# Designing a minibinder against a bacterial nuclear transport factor 2 family protein

The target is a nuclear transport factor 2 family protein from bacteria.

Target sequence: MKKFAMCATLLFLVTACGGDRISEVESVRREIQAALDRSTQATFNEDIEAYMAELPPDFTIKDESGEEITREKQKENILRDWSVILRTLHLVQTVDSVRINNGVAIVETSQRWEREMLRPDKSGTDIVLTTQRHRETWKQHNGKWYGYDIVELGGEIFINGQPYKP

Starting binder sequence: MKKVIRFDNVVIEKFSDGKVIITLDGKKTELENATFQDAFDYLFDSGNEYLYDMLRFLSYFFEEVEE

Backbone model:
């Protein structure tokens, strides 16, 4: 039997109901982790249809100039991103924490992506490892959780095992 | 005031008036009414796929603000 000390406090202040807060958070965490795993597998396999299925139906983000990026433009961006990678060697995304407020999940994630890149002079390849941490805003649409916002929290790049310092 | 990204042999400068200057191995290319993503797209289109990968995913880590 799980304890509800922190969960009971949050439920009392936020929802005013006696529901099982820990069970709700665990269920949402599992669903979001499963969504990230599907996205990871799509990226590893370069399966654009599987990738696009994890984007919300009302997907829109803004570029640096404030213009909307459509689902079709995002698809083109993803395909371009994949086209420059010789192959993915390792990719994992992990849900580190989940907080739920008024039907919105604030999720912190960690990503590691190791990929093989052809050197510009074509003399060989480099192994590029990137790590990134994100804070993501997730919402439900027709009972499925989707990621809507991503805030970059930090990361590193390693080239052939050596950290690149900017 | 400008924003600058430096990586390896490339410098990308984004000016407040919408000008972006790409310096690659000392050679300059100028874009009007552009963003950093437009500069990355230019690098992709010119065959610099390695730079595109590094900058496209990690530009936030390389960006500095300069006078």
């Amino acid at each position: 039997m799980k304890k509800f000390a922190m969960c009971a406090t949050l439920l009392f202040l936020v929802t005013a109901c006696g529901g099982d807060r820990i069970s709700e958070v665990e269920s949402v965490r599992r669903e979001i982790q499963a969504a990230l795993d599907r996205s990871t597998q799509a990226t590893f396999n370069e399966d654009i249809e599987a990738y696009m299925a994890e984007l919300p139906p009302d997907f829109t983000i803004k570029d640096e100039s404030g213009e909307e990026i459509t689902r079709e433009k995002q698809k083109e961006n993803i395909l371009r991103d994949w086209s420059v990678i010789l192959r993915t060697l390792h990719l994992v995304q992990t849900v580190d924490s989940v907080r739920i407020n008024n039907g919105v999940a604030i999720v912190e994630t960690s990503q590691r992506w190791e990929r093989e890149m052809l050197r510009p002079d074509k003399s060989g390849t480099d192994i590029v490892l990137t790590t990134q941490r994100h804070r993501e805003t997730w919402k439900q649409h027709n009972g499925k959780w989707y990621g809507y916002d991503i805030v970059e929290l930090g990361g590193e790049i390693f080239i052939n095992g050596q950290p690149y310092k900017p | 005031m400008k924003k600058v990204i430096r990586f390896d042999n490339v410098v990308i400068e984004k000016f407040s008036d919408g000008k972006v200057i790409i310096t690659l191995d000392g050679k300059k290319t100028e874009l009007e009414n552009a963003t950093f993503q437009d500069a990355f797209d230019y690098l992709f289109d010119s065959g610099n796929e390695y730079l595109y990968d590094m900058l496209r995913f990690l530009s936030y880590f390389f960006e500095e603000v300069e006078e």

All structures and binding effects here are computed, and only experiments could confirm them.

## Round 1

What happens when the binder takes the swaps F7->L and Y52->D?

Prediction: Affinity is far lower, so the starting design remains the baseline. There, F7 in strand 1 rests on target Y164, while Y52 in helix 2 lies against target R80 and V84 and hydrogen-bonds to D81. The variant cannot be placed reliably. Aspartate may be repelled by D81, though losing either ring could also matter.

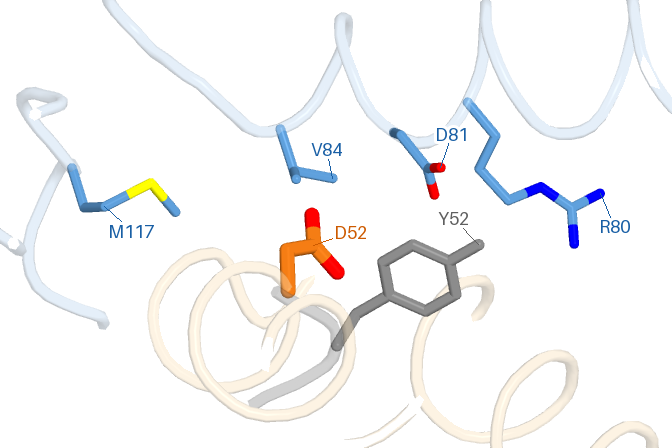
Y52->D is overlaid on the baseline pose, with the old side chain gray, the new one orange, and target R80, D81, V84 and M117 blue. These views use one predicted model apiece and draw its polar contacts as dashes; a bond that most other predictions lack is treated as absent in the text.

## Round 2

How does the binder respond to F44->S in helix 1 and Y50->H in helix 2?

Prediction: The pair gives much lower affinity and is dropped. Baseline F44 covers target R80 and V84, and Y50 meets target M117, P120 and D126, hydrogen-bonding to the last. Smaller, more polar side chains probably cover these surfaces poorly, but no dependable pose confirms it.

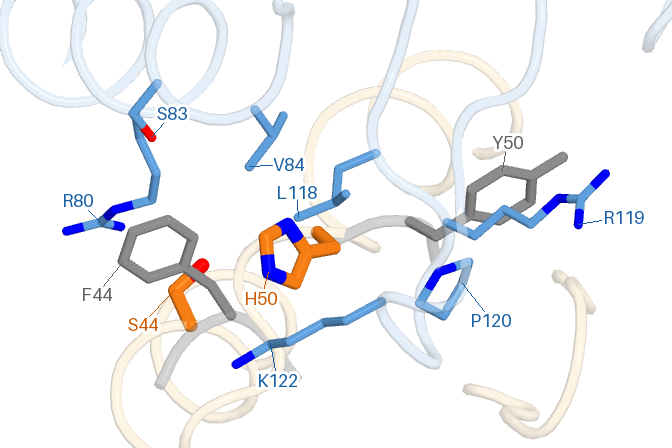
Y50->H and F44->S are shown with target residues including R80, V84, R119 and P120.

## Round 3

What follows from the binder swaps F44->P and F57->A?

Prediction: Affinity falls far below the baseline's. The original F57, in helix 2, presses against target D81 and W113, and alanine is too short to fill that space. Proline removes the F44 ring and may also distort helix 1. With the variant's placement uncertain, both explanations are inferences.

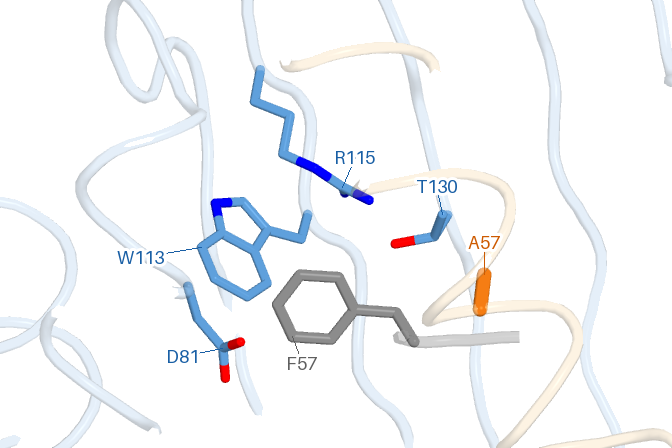
F57->A is overlaid on the baseline pose beside target D81, W113, R115 and T130.

## Round 4

Where do E49->V and R56->F, both in the binder's helix 2, leave affinity?

Prediction: It is lower, and the baseline stands. E49 touched target V84, whereas valine only grazes target P120. R56 formed a salt bridge with target D81, but phenylalanine finds no lasting partner. The pose shifts, and binder F57 leaves target D81 and W113. Losing the charge pair is a plausible cause.

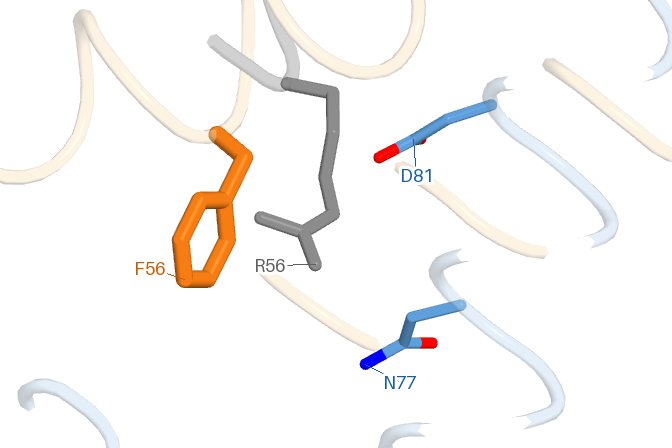
R56->F appears with target N77 and D81.

## Round 5

What if the binder's helix 1 carries Q37->R and F44->E?

Prediction: Far lower affinity results. Q37 only brushed target E64, so suspicion falls more on removing the F44 ring from target R80 and V84. Glutamate could in principle pair with R80, yet no convincing bound arrangement emerges.

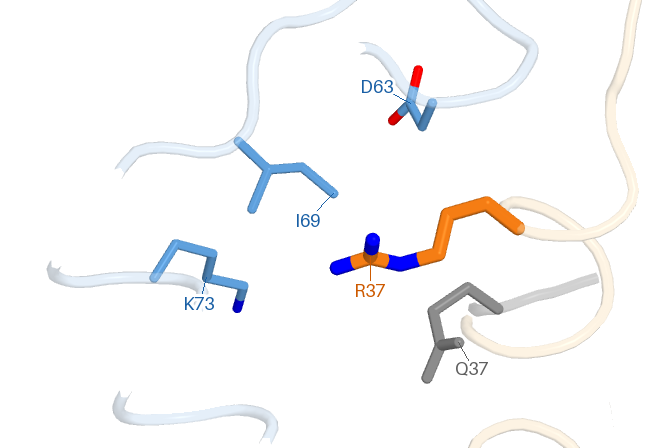
Q37->R is drawn with target D63, I69 and K73.

## Round 6

How do the binder swaps F44->L and Y50->N compare with the baseline?

Prediction: Their affinity is much lower. Leucine stays hydrophobic but lacks the flat face that phenylalanine offers target R80. Asparagine is probably too short to span target M117, P120 and D126 as tyrosine did. The pose is unresolved, and the two effects cannot be separated.

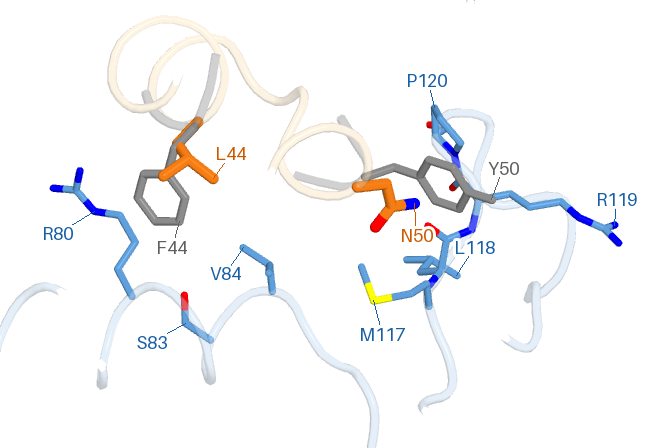
Y50->N and F44->L are overlaid on the baseline pose near target R80, V84, M117 and P120.

## Round 7

What comes of T35->W in a binder loop, together with Y52->R?

Prediction: Affinity comes out lower. Tryptophan keeps threonine's contact with target E64 and adds S65. Arginine forms a salt bridge with target D81 but gives up tyrosine's packing on R80 and V84. In the shifted pose, binder F44 also leaves target V84, suggesting that the new contacts do not repay the lost packing.

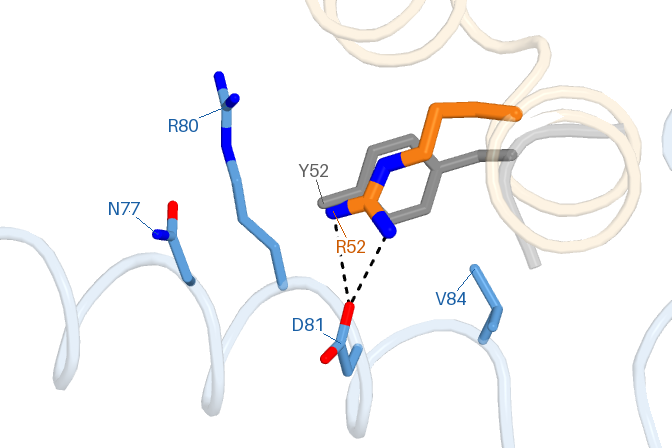
Y52->R is shown among target N77, R80, D81 and V84.

## Round 8

What is the effect of pairing F7->L with F44->E in the binder?

Prediction: Affinity is again far lower. The rings that met target Y164, R80 and V84 are gone, and no trustworthy pose remains. Both swaps have now fared badly with different partners, although neither has been tested alone.

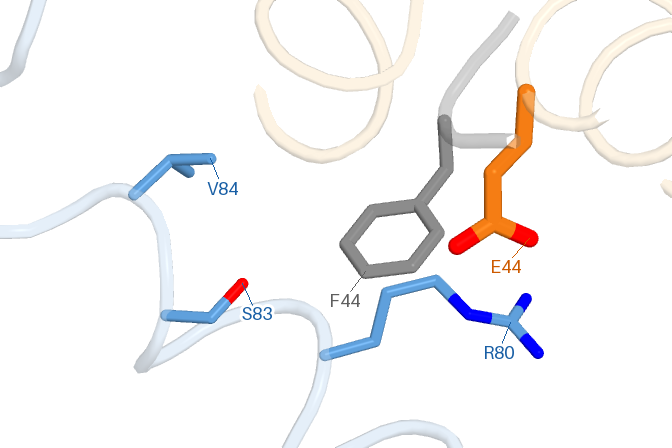
F44->E appears beside target R80, S83 and V84.

## Round 9

How does the binder fare with the loop swap D8->E and the helix swap R56->Y?

Prediction: It has lower affinity than the baseline. Either acid at position 8 merely skims target Y164. Tyrosine loses arginine's salt bridge to target D81 without a stable replacement, and the binder shifts. As in round 4, a positive charge seems to suit this spot better than a ring.

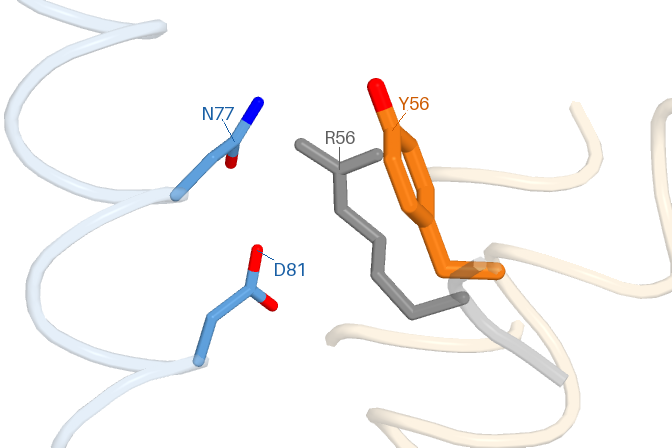
R56->Y is drawn with target N77 and D81.

## Round 10

What do K14->Y in the binder's strand 2 and M54->A in its helix 2 do?

Prediction: They lower affinity. Position 14 trades a salt bridge with target E64 for contact with S65. M54 nestled against target V128 and I157, while alanine scarcely reaches I157, and the pose moves. Lost charge pairing and lost hydrophobic contact may both contribute.

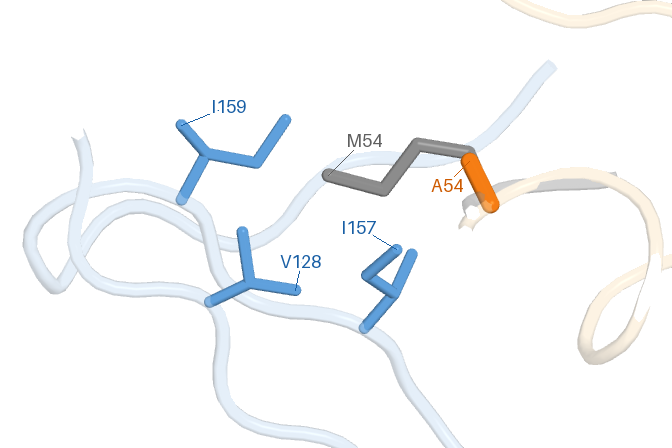
M54->A is shown with target V128, I157 and I159.

## Round 11

What changes when the binder receives F57->Q and, in the following loop, Y60->M?

Prediction: Affinity is far higher, and this variant becomes the baseline. Glutamine lies against target W113 and R115, where phenylalanine met W113 and D81. Methionine keeps tyrosine's contact with target E152, and binder F7 gains target I159. A slimmer, polar residue may suit the charged surroundings of position 57, but the gain belongs to the pair.

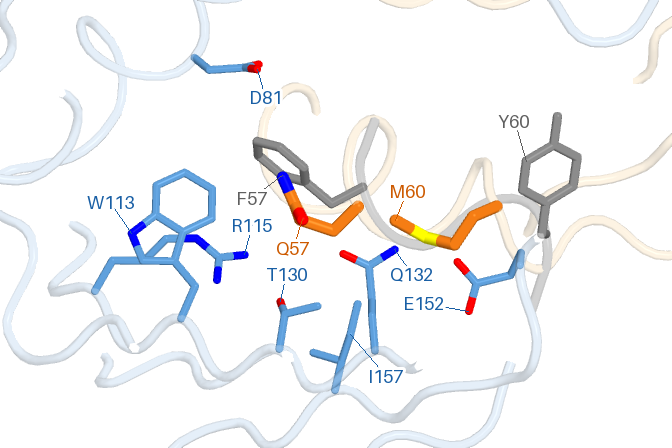
F57->Q and Y60->M appear with target residues including D81, W113, R115 and E152.

## Round 12

How does this baseline respond to the binder swaps F40->Y and D53->H?

Prediction: Affinity moves higher, so both swaps join the baseline. F40, in helix 1, had no consistent partner, but tyrosine touches and hydrogen-bonds to target E64. In helix 2, histidine replaces aspartate's salt bridge to target R115 with hydrogen bonds to R115 and D81. It keeps target M117 and also reaches I85 and W113.

The pose shifts, bringing binder K14 and T35 to target E67. The added hydroxyl and the removal of a negative charge near target D81 could each help.

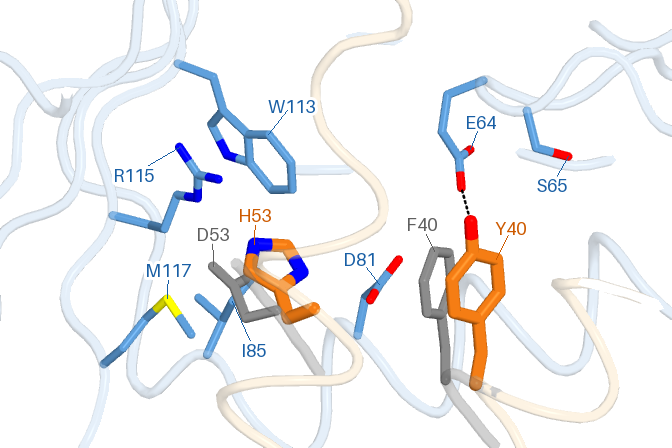
D53->H and F40->Y are shown with target residues including E64, D81, I85, W113 and R115.

## Round 13

What happens with F36->Y in the binder's helix 1, plus Q57->W?

Prediction: Lower affinity follows, and neither swap is kept. F36 lay against target S65 and E67, with a backbone hydrogen bond to E67, while tyrosine only brushes target D63 to S65. Tryptophan contacts target D81 and W113, hydrogen-bonding to D81, but forfeits glutamine's hydrogen bonds to target R115, T130 and Q132. That network may be worth more than extra bulk.

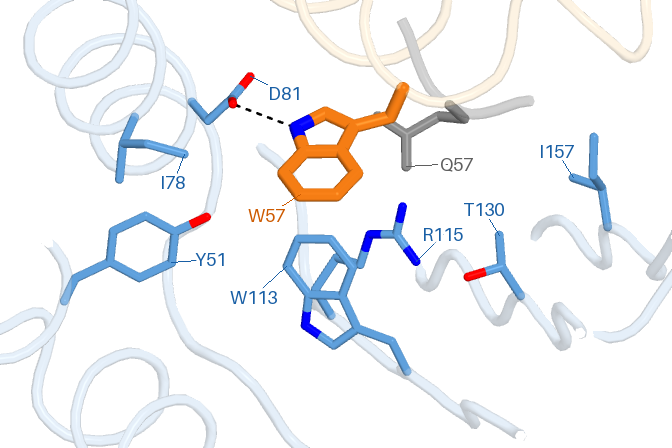
Q57->W is drawn with target residues including D81, W113, R115 and T130.

## Round 14

Which way do the binder swaps F7->I and D41->N move affinity, if at all?

Prediction: It ends up far lower. D41, in helix 1, formed salt bridges with target K73 and R80, despite the nearby negative E76. Neutral asparagine offers only a hydrogen bond to R80. Isoleucine at position 7 keeps target Y164 but trades I159 for P166 as the pose shifts. The charge, the ring or both may anchor the binder.

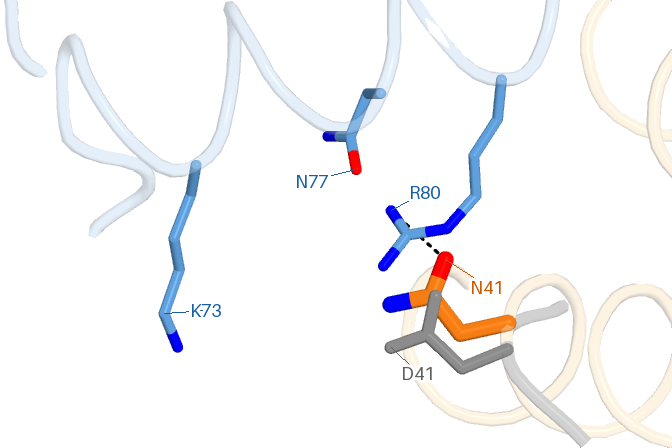
D41->N appears with target K73, N77 and R80.

## Round 15

What results from D45->E in the binder's helix 1 and L58->A in the loop after helix 2?

Prediction: Affinity is essentially unchanged, and the baseline stays. Glutamate preserves aspartate's salt bridge with target R80. L58 touched target Q132, E152 and G155 to I157, whereas alanine hardly meets I157. Binder S59 gains a hydrogen bond to target Q132, but the contacts do not clearly explain why the lost packing is tolerated.

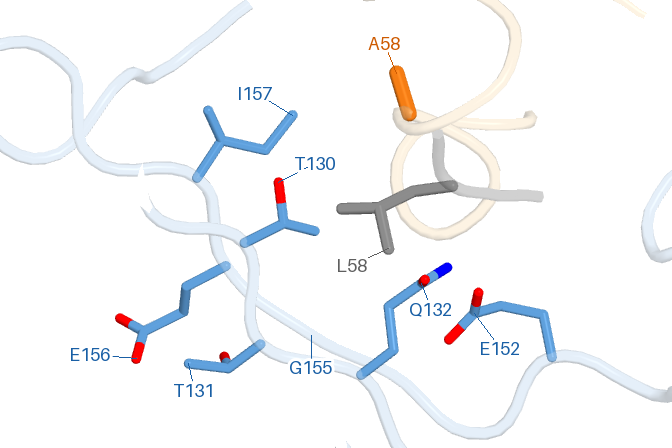
L58->A is shown with target residues including Q132, E152, G155 and I157.

## Round 16

How does the binder do with D8->L and F44->D?

Prediction: Its affinity is much lower, and the swaps are discarded. Position 8 keeps its backbone hydrogen bond to target Y164. Aspartate turns the F44 packing on target R80 into a salt bridge, but the pose shifts and binder F7 loses target I159. Charge pairing appears to be a poor substitute for this ring.

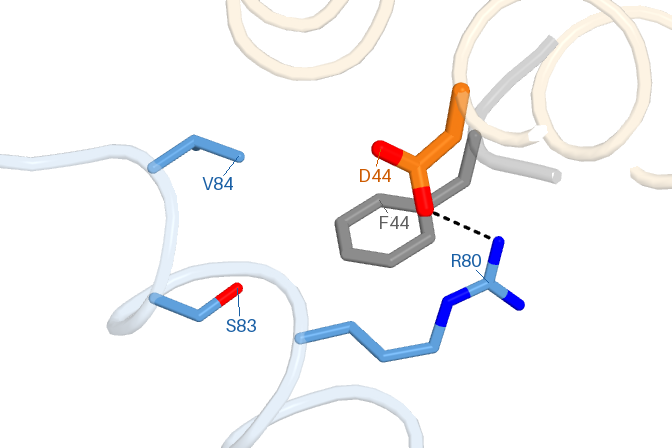
F44->D is drawn beside target R80, S83 and V84.

## What this target wants from a binder

The best design comes from round 12 and carries F40->Y, D53->H, F57->Q and Y60->M. Its predicted affinity is far higher than the starting design's, and its interface is modelled with confidence.

Final binder sequence: MKKVIRFDNVVIEKFSDGKVIITLDGKKTELENATFQDAYDYLFDSGNEYLYHMLRQLSMFFEEVEE

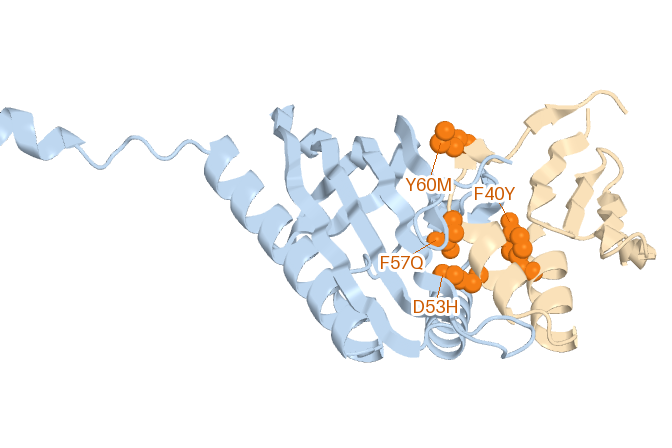
The final complex shows the target in pale blue and the binder in pale orange, with side chains that differ from the start as orange spheres.

In the binder's helix 1, the predictions favor phenylalanine at 44 against target R80, an acid at 41 by target K73 and R80, and tyrosine at 40 reaching target E64. In helix 2, they favor hydrogen-bonding H53 and Q57 near target R115, and positive R56 opposite target D81. Around this polar center, they favor retaining the binder's aromatic F7, F36, Y50 and Y52 and hydrophobic M54, with M60 against target E152. Binder positions 45 and 58 look more tolerant.

The clearest thing to avoid is replacing binder F44, since every variant that does so has far lower predicted affinity. The predictions also disfavor aromatic residues at 56 or 57, charged residues at 52 and a neutralized 41. Because all swaps come in pairs, each single-position preference remains an inference.